# A minibinder for cytokinin riboside 5'-monophosphate phosphoribohydrolase

The target is a cytokinin riboside 5'-monophosphate phosphoribohydrolase from Phycisphaerae.

Target sequence: MKSIGVYCASSQNLEPCFHDAAKVIGRELATKNLSLVYGGGCIGLMGEVATVAAEHGGEVVGVITHKLVAHEQANEKCDELIVVDTMQERRTLMMQRSDGFIVLPGGIGTYEEFFEVLVGRQLGDHTKPIGIVNVDGYFDPLLAMLEHGIERNFMRPALRQLMFIDQCPDAVLDYVASGATDQPSPEDILPMHGTGPSPN

Starting binder sequence: SREEAEREFAREMFQLLQPYQFFRSQLEKAEAELADSGGGSDSEEIARRIDRLRAHLERARERMMDLIDRYRRAQ

Structure prediction before any mutation:
Amino acid sequence: MKSIGVYCASSQNLEPCFHDAAKVIGRELATKNLSLVYGGGCIGLMGEVATVAAEHGGEVVGVITHKLVAHEQANEKCDELIVVDTMQERRTLMMQRSDGFIVLPGGIGTYEEFFEVLVGRQLGDHTKPIGIVNVDGYFDPLLAMLEHGIERNFMRPALRQLMFIDQCPDAVLDYVASGATDQPSPEDILPMHGTGPSPN
Amino acid sequence: SREEAEREFAREMFQLLQPYQFFRSQLEKAEAELADSGGGSDSEEIARRIDRLRAHLERARERMMDLIDRYRRAQ
């Protein structure tokens, strides 16, 4: 385990608990000598994780698009700043450069990033650990939606094994940093393998 | 309704059990490693990891107890 991808909001002026969680992740990554791989921005929770990691002597790798650089959102203080052409390329490179993933509270872009790494694990494209920092229950509606899909047979129950969820950022980081790789078999996770409930 | 409250309690409890089960499994492994280590610097590192795992388990247990208390008060 050398690097962890962090997905989170670029939003500003959030409740203190969200900012506190971002600071804990930034500090703990540096303390564990793990590189931060992130969206390369300088604002919101995203900028806060990067700033705190750098302040504690941690390595910071940013991945950003030319468009966002042109809008002066780039964190030029990254140890490495990789500039790509599209958001799809940005997500792909973030995944490739990360040995595990942490999802902090965020908006629609954070949800897109989370589902992409989750689907990749479901399909067996990777076996990297995925941790969700459920600060103040922020993700409770999203998790309920996933449970609803499992209950209605749109998703297999083994999907629950692909995510580690805790409210404490340090607990989530310890899980991801452990390199835990409990991967369900394809028969248990993929809908097309016939051990699950009938879709009808 | 009572049925809706029971389903929500079950979901929340299930989410709290996952970190508990993970850290409990990690603690059991670390304790076995300590028993096999024979002493020295390896034992000290394993012991520090055990202490961290025990702290995670205590926090998880506290949250499960808090959830039980909240559910009982809502009844």

Every structure and binding effect described here is a computed prediction, and none is an experimental measurement.

## Around target Asp174 and Leu143

Problem: Arg52, in the binder's second helix, forms a salt bridge with target Asp174 but lies near the like charge of target Lys32. What does R52Y do?

Solution: The mutation is predicted to be tolerated, with no clear gain, so the starting design remains the incumbent, the best so far. Tyr52 hydrogen-bonds to target Asp170 and Asp174 and rests against the latter. These contacts and the relief of repulsion may roughly repay the lost salt bridge.

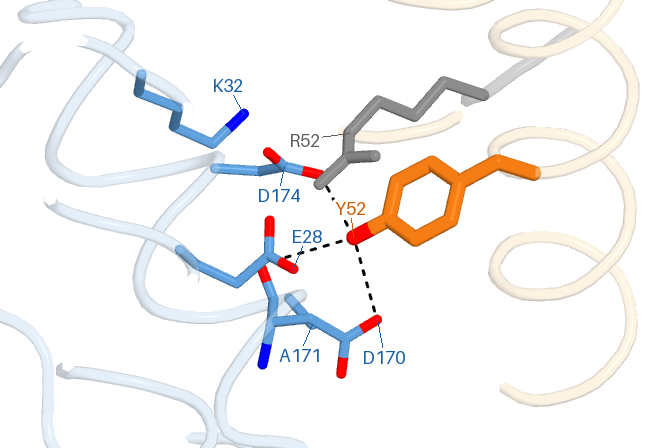
R52Y is shown near target Lys32, Asp170 and Asp174, with the old side chain gray, the new one orange and target residues blue. The close-ups each come from a single predicted structure, whose polar contacts are dashed; the text goes by what most predictions agree on, which may be fewer bonds.

Problem: Gln15, in the binder's first helix, only grazes target Asp140, Leu143 and Ile165. How does Q15M fare?

Solution: Predicted binding is essentially unchanged, and the incumbent stays. Met15 does reach target Leu143, but this hydrophobic contact apparently adds little.

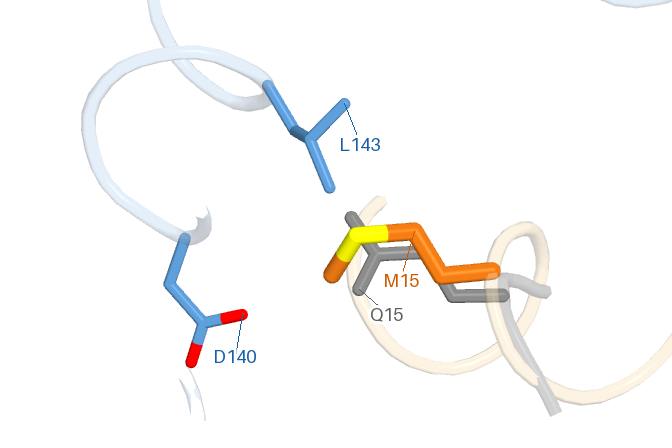
Q15M is shown with target Asp140 and Leu143.

Problem: The next candidate changes the same loosely engaged Gln15, along with binder Ala10, which has no lasting target contact. What follows from A10E/Q15I?

Solution: This is a better predicted binder and becomes the incumbent. Ile15 nestles against target Leu143 and Ile165, while binder Arg59 gains contact with target Cys168. A branched hydrocarbon plausibly suits this nonpolar patch. Glu10 stays clear of the target, though its contribution cannot be separated out.

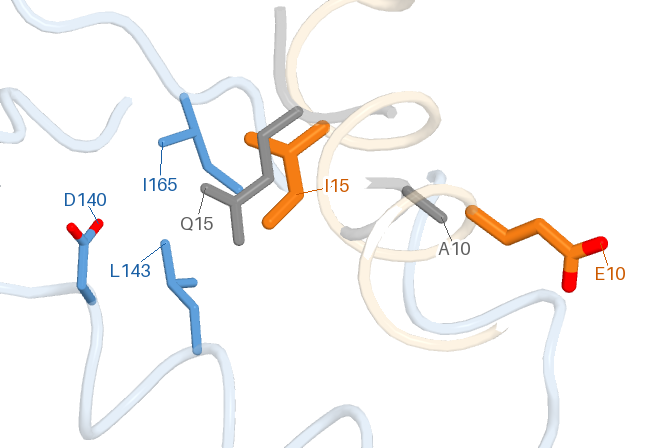
A10E/Q15I is shown with target Asp140, Leu143 and Ile165.

## The surface from target Arg160 to Asp166

Problem: Binder Ile15 lies against target Leu143 and Ile165, while binder Gln18 touches target Phe164 and hydrogen-bonds to the backbone of target Met163. What about I15V/Q18M?

Solution: The pair is predicted to diminish binding and is dropped. The shorter Val15 loses steady contact, and Met18 still touches Phe164 but gives up the hydrogen bond. Binder Arg59 also loses a salt bridge with target Asp170. Either mutation could be responsible.

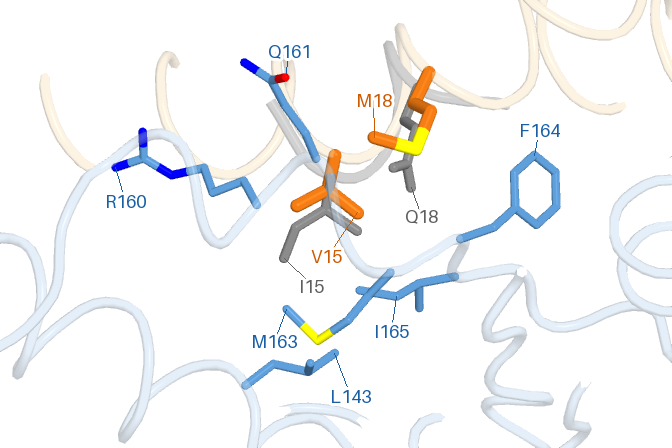
I15V/Q18M is shown with target Leu143, Met163, Phe164 and Ile165.

Problem: In the binder's first helix, Phe14 leans on target Arg160, and Phe23 on target Phe164 and Ala171. What happens when F14Y/F23Y adds a hydroxyl to each ring?

Solution: The prediction is severely damaging, and the incumbent stands. No reliable binding arrangement emerges. A hydroxyl at position 23 might be costly to bury against nonpolar neighbours, but the two mutations are not tested separately.

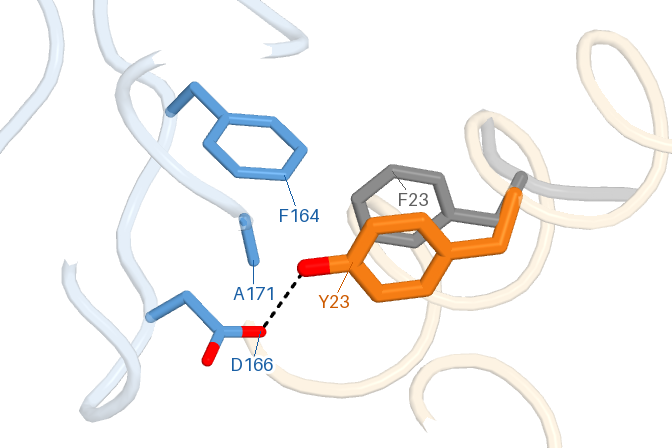
The F23Y mutation is shown with target Phe164, Asp166 and Ala171.

Problem: Binder Pro19 sits within the first helix, against target Phe164. What is the effect of P19S?

Solution: The candidate is a far better predicted binder and takes over as incumbent. Ser19 keeps the Phe164 contact and hydrogen-bonds to target Asp166. Binder Arg11 gains contact with target Ala144 and binder Arg63 with target Gln167, although binder Ile15 slips off target Leu143. The new hydrogen bond probably helps, and replacing proline, which lacks a backbone amide hydrogen, may also let the helix settle.

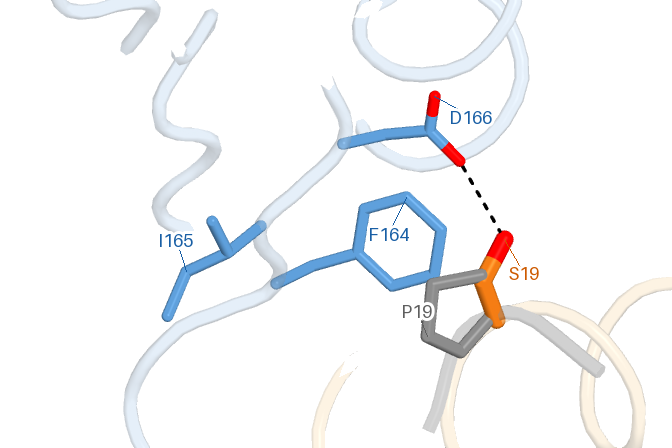
P19S is shown with target Phe164, Ile165 and Asp166.

Problem: Binder Phe14 still rests on target Arg160. How does the smaller, polar side chain of F14N compare?

Solution: It gives a poorer predicted binder and is set aside. Asn14 holds no steady contact, probably being too short to lie along the arginine. Elsewhere, binder Glu12 comes near the like-charged target Asp140, and binder Arg63 loses its hydrogen bond to target Gln167.

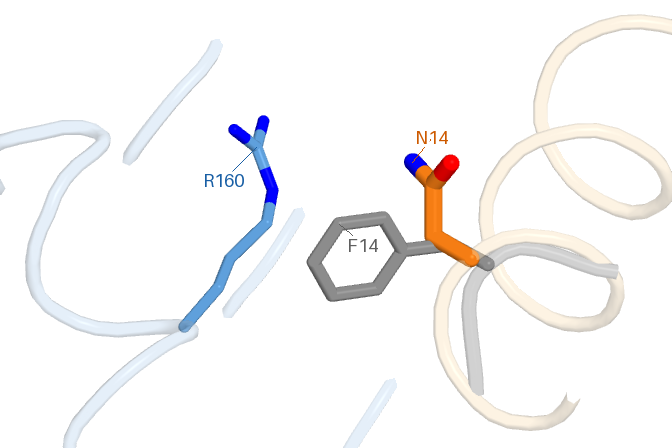
F14N is shown with target Arg160.

## Target Phe164 and its neighbours

Problem: Binder Phe22 contacts target Phe164, Tyr175 and Ala180. What does F22M, another hydrophobic side chain, do here?

Solution: It is predicted to diminish binding sharply, so Phe22 stays. The candidate cannot be placed on the target with confidence. Hydrophobicity alone seems insufficient, and a flat, rigid ring may fit these aromatic neighbours better than a flexible chain.

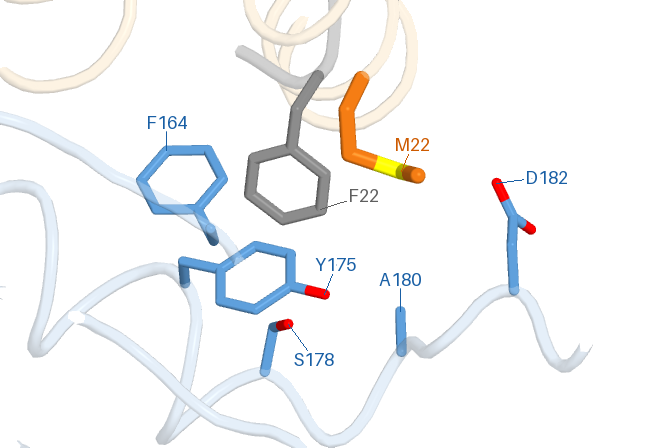
F22M, overlaid on the earlier design's pose, is shown with target Phe164, Tyr175 and Ala180.

Problem: Binder Phe23 covers target Phe164 and Ala171, while Arg63, in the binder's second helix, touches and hydrogen-bonds to target Gln167. Where does F23R/R63T lead?

Solution: It leads to a much poorer predicted binder, which is discarded. No dependable complex is modelled. Arginine would bring charge onto a nonpolar surface, and threonine may be too short to reach Gln167, so both are suspects.

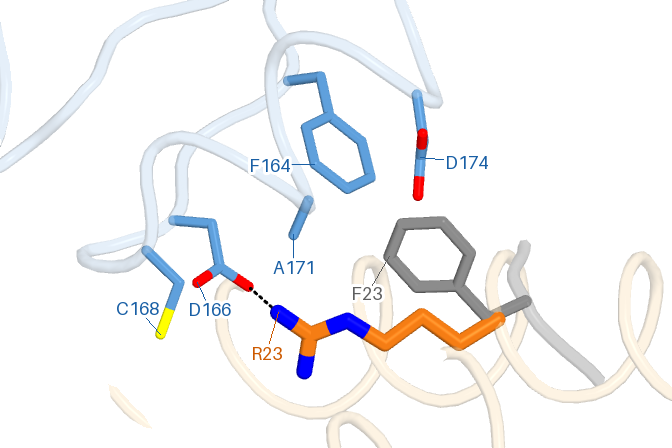
The F23R mutation is shown with target Phe164, Asp166, Ala171 and Asp174.

## Target Arg160 and the surrounding charges

Problem: Binder Phe14 meets target Arg160, and binder Arg59 lies against target Cys168 while pairing with target Asp170. What comes of F14L/R59V?

Solution: The combination is predicted to be highly damaging and is not kept. Leu14 preserves the Arg160 contact, but Val59 loses both partners. Binder Arg52 and Arg63 also shed interactions, and binder Glu12 approaches target Asp140. This points toward the loss of Arg59's reach and charge, without isolating it.

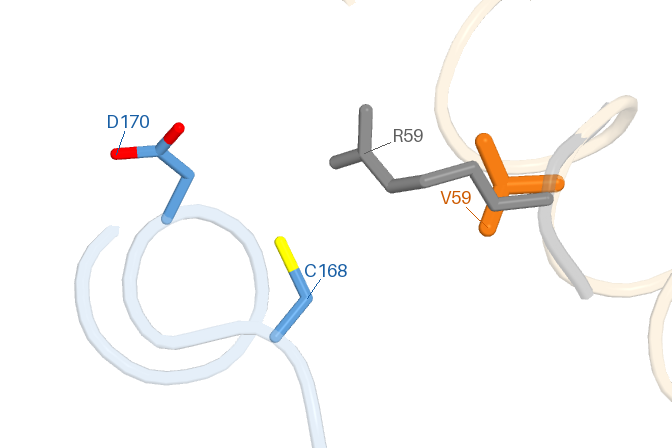
The R59V mutation is shown with target Cys168 and Asp170.

Problem: Binder Glu12 has no steady partner in the incumbent, and binder Phe14 remains on target Arg160. What does E12R/F14M bring?

Solution: The pair is predicted to boost binding, making this the new incumbent. Arg12 forms a salt bridge with target Asp140, and Met14 maintains the Arg160 contact. The charge reversal is a plausible cause, though methionine may contribute. The gain comes despite binder Glu8 nearing Asp140 and binder Arg63 losing its hydrogen bond to target Gln167.

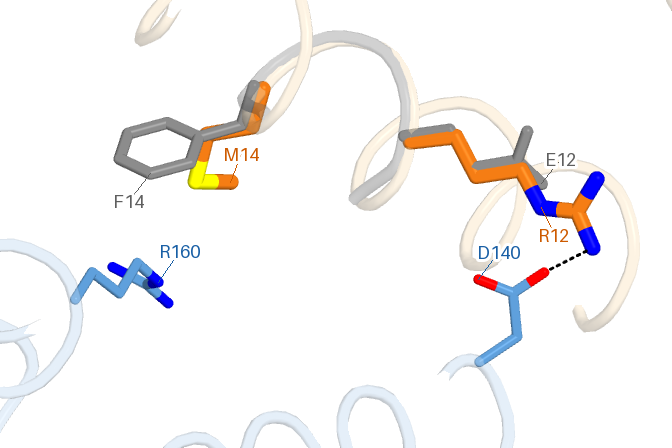
E12R/F14M is shown with target Asp140 and Arg160.

Problem: Binder Glu8 now sits near the like-charged target Asp140, and binder Gln18 hydrogen-bonds to the backbone of target Arg160 and Met163. Binder Ala47 and Ala55 make no regular contact. How does E8A/Q18R/A47R/A55L perform?

Solution: These mutations are predicted to be advantageous, and all pass into the incumbent. Ala8 removes the repulsion. Arg18 lies along Arg160 and keeps that backbone hydrogen bond, though not the one to Met163. Arg47 and Leu55 do not engage the target, and binder Arg11 loses contacts with target Asp140 and Glu147. Charge relief and new packing could both help, but no mutation earns individual credit.

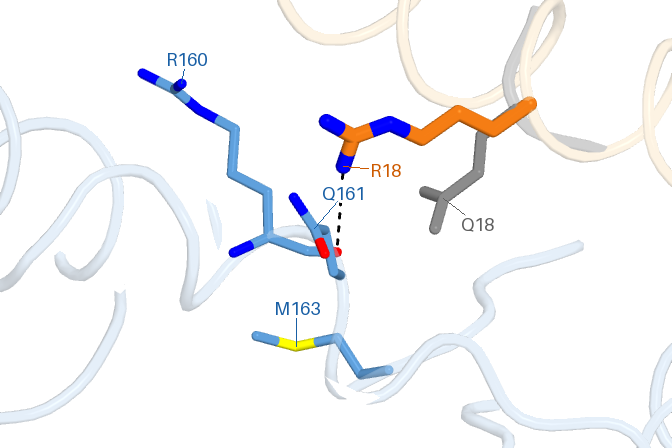
The Q18R mutation is shown with target Arg160, Gln161 and Met163.

## Along the target helix bearing Asp174 and Tyr175

Problem: Binder Phe22 rests against target Phe164 and Tyr175. Arginine can also stack on aromatic rings, so what does F22R do?

Solution: Predicted binding is greatly diminished, and the incumbent holds. As with methionine, no trustworthy pose is found, suggesting again that this site prefers an aromatic ring. Burying a charge may add to the cost.

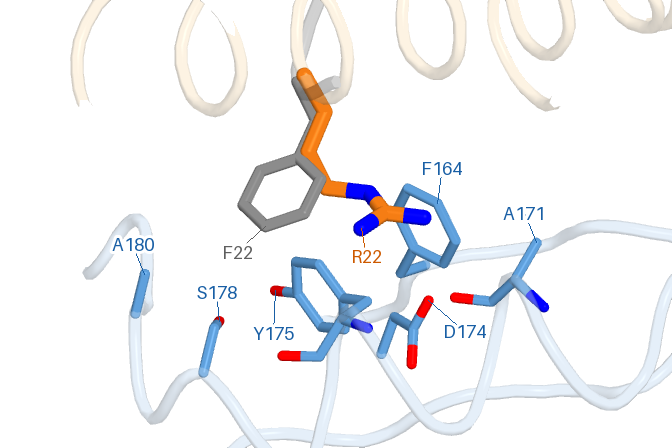
F22R, overlaid on the earlier design's pose, is shown with target Phe164, Asp174 and Tyr175.

Problem: Binder Ile15 touches target Ile165. Binder Arg52 forms salt bridges with target Glu28 and Asp174, though it is close to target Lys32. What is the result of I15V/R52E?

Solution: The candidate is a poorer predicted binder and is rejected. Val15 retains the Ile165 contact, whereas Glu52 loses the salt bridges and faces the negative Asp174. That repulsion is the likelier cause, even with binder Arg49 now pairing with Asp174, but valine may share the blame.

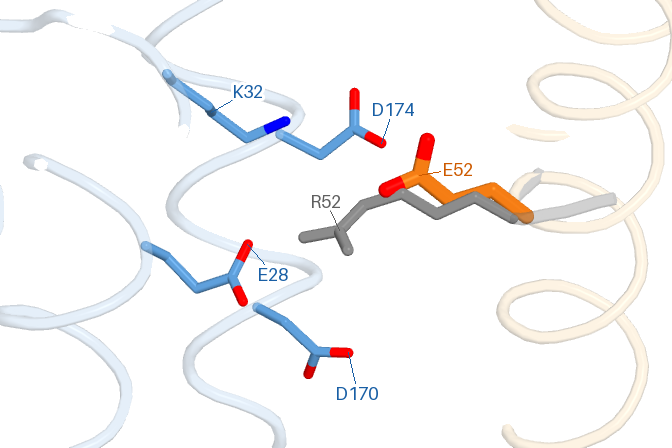
The R52E mutation is shown with target Glu28, Lys32, Asp170 and Asp174.

Problem: Binder Ile15 contacts target Ile165, and binder Phe22 and Phe23 cover target Phe164, Tyr175 and Ala171. Binder Arg63 pairs with target Asp166 and touches target Gln167. What does I15M/F22V/F23M/R63E produce?

Solution: It is predicted to be very damaging, leaving the incumbent in place. The binder shifts, and its contacts rearrange. Met15 meets Leu143 on the target, Val22 keeps its predecessor's partners, Met23 loses Ala171, and Glu63 merely brushes Gln167. Smaller packing surfaces and the lost Arg63 salt bridge probably combine, though their shares are unknown.

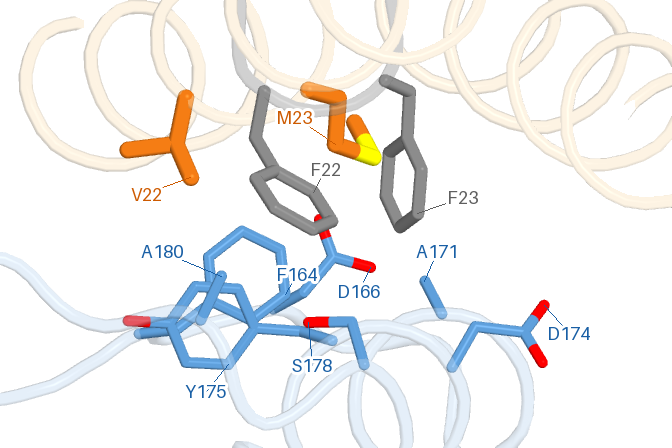
The F22V/F23M mutations are shown with target Phe164, Ala171 and Tyr175.

## What this target wants

The best design carries E8A/A10E/E12R/F14M/Q15I/Q18R/P19S/A47R/A55L. It is a far better predicted binder than the start, with a confidently modelled interface.

Final binder sequence: SREEAERAFERRMMILLRSYQFFRSQLEKAEAELADSGGGSDSEEIRRRIDRLRLHLERARERMMDLIDRYRRAQ

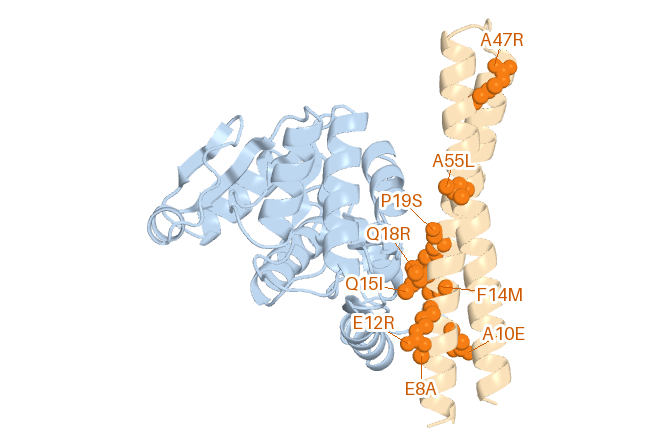
The final complex shows the target in pale blue, the binder in pale orange and side chains differing from the start as orange spheres.

The predictions favor a hydrophobic center, with binder Phe22 and Phe23 over target Phe164, Tyr175 and Ala171. Every candidate replacing either ring fares much worse, although only position 22 is tested alone. Beside them, a small hydrogen-bond donor, Ser19, suits target Asp166, and Ile15 covers target Ile165. Binder Arg18 engages target Arg160, and Arg11 lies on target Leu143 and Ala144. Binder position 14 appears to prefer a sizeable nonpolar residue, though Met14 is not a steady contact in the final model.

Around that center, the predictions favor positive charge facing the target's acids: binder Arg12 at Asp140, Arg63 at Asp166, Arg59 at Asp170, and Arg52 at Glu28 and Asp174, where tyrosine is also tolerated. Binder His56, never varied, adds a hydrogen bond to Asp174. The models argue against proline at binder position 19, asparagine at 14, shortening the arginines at 59 and 63, and placing acidic side chains opposite the target's aspartates.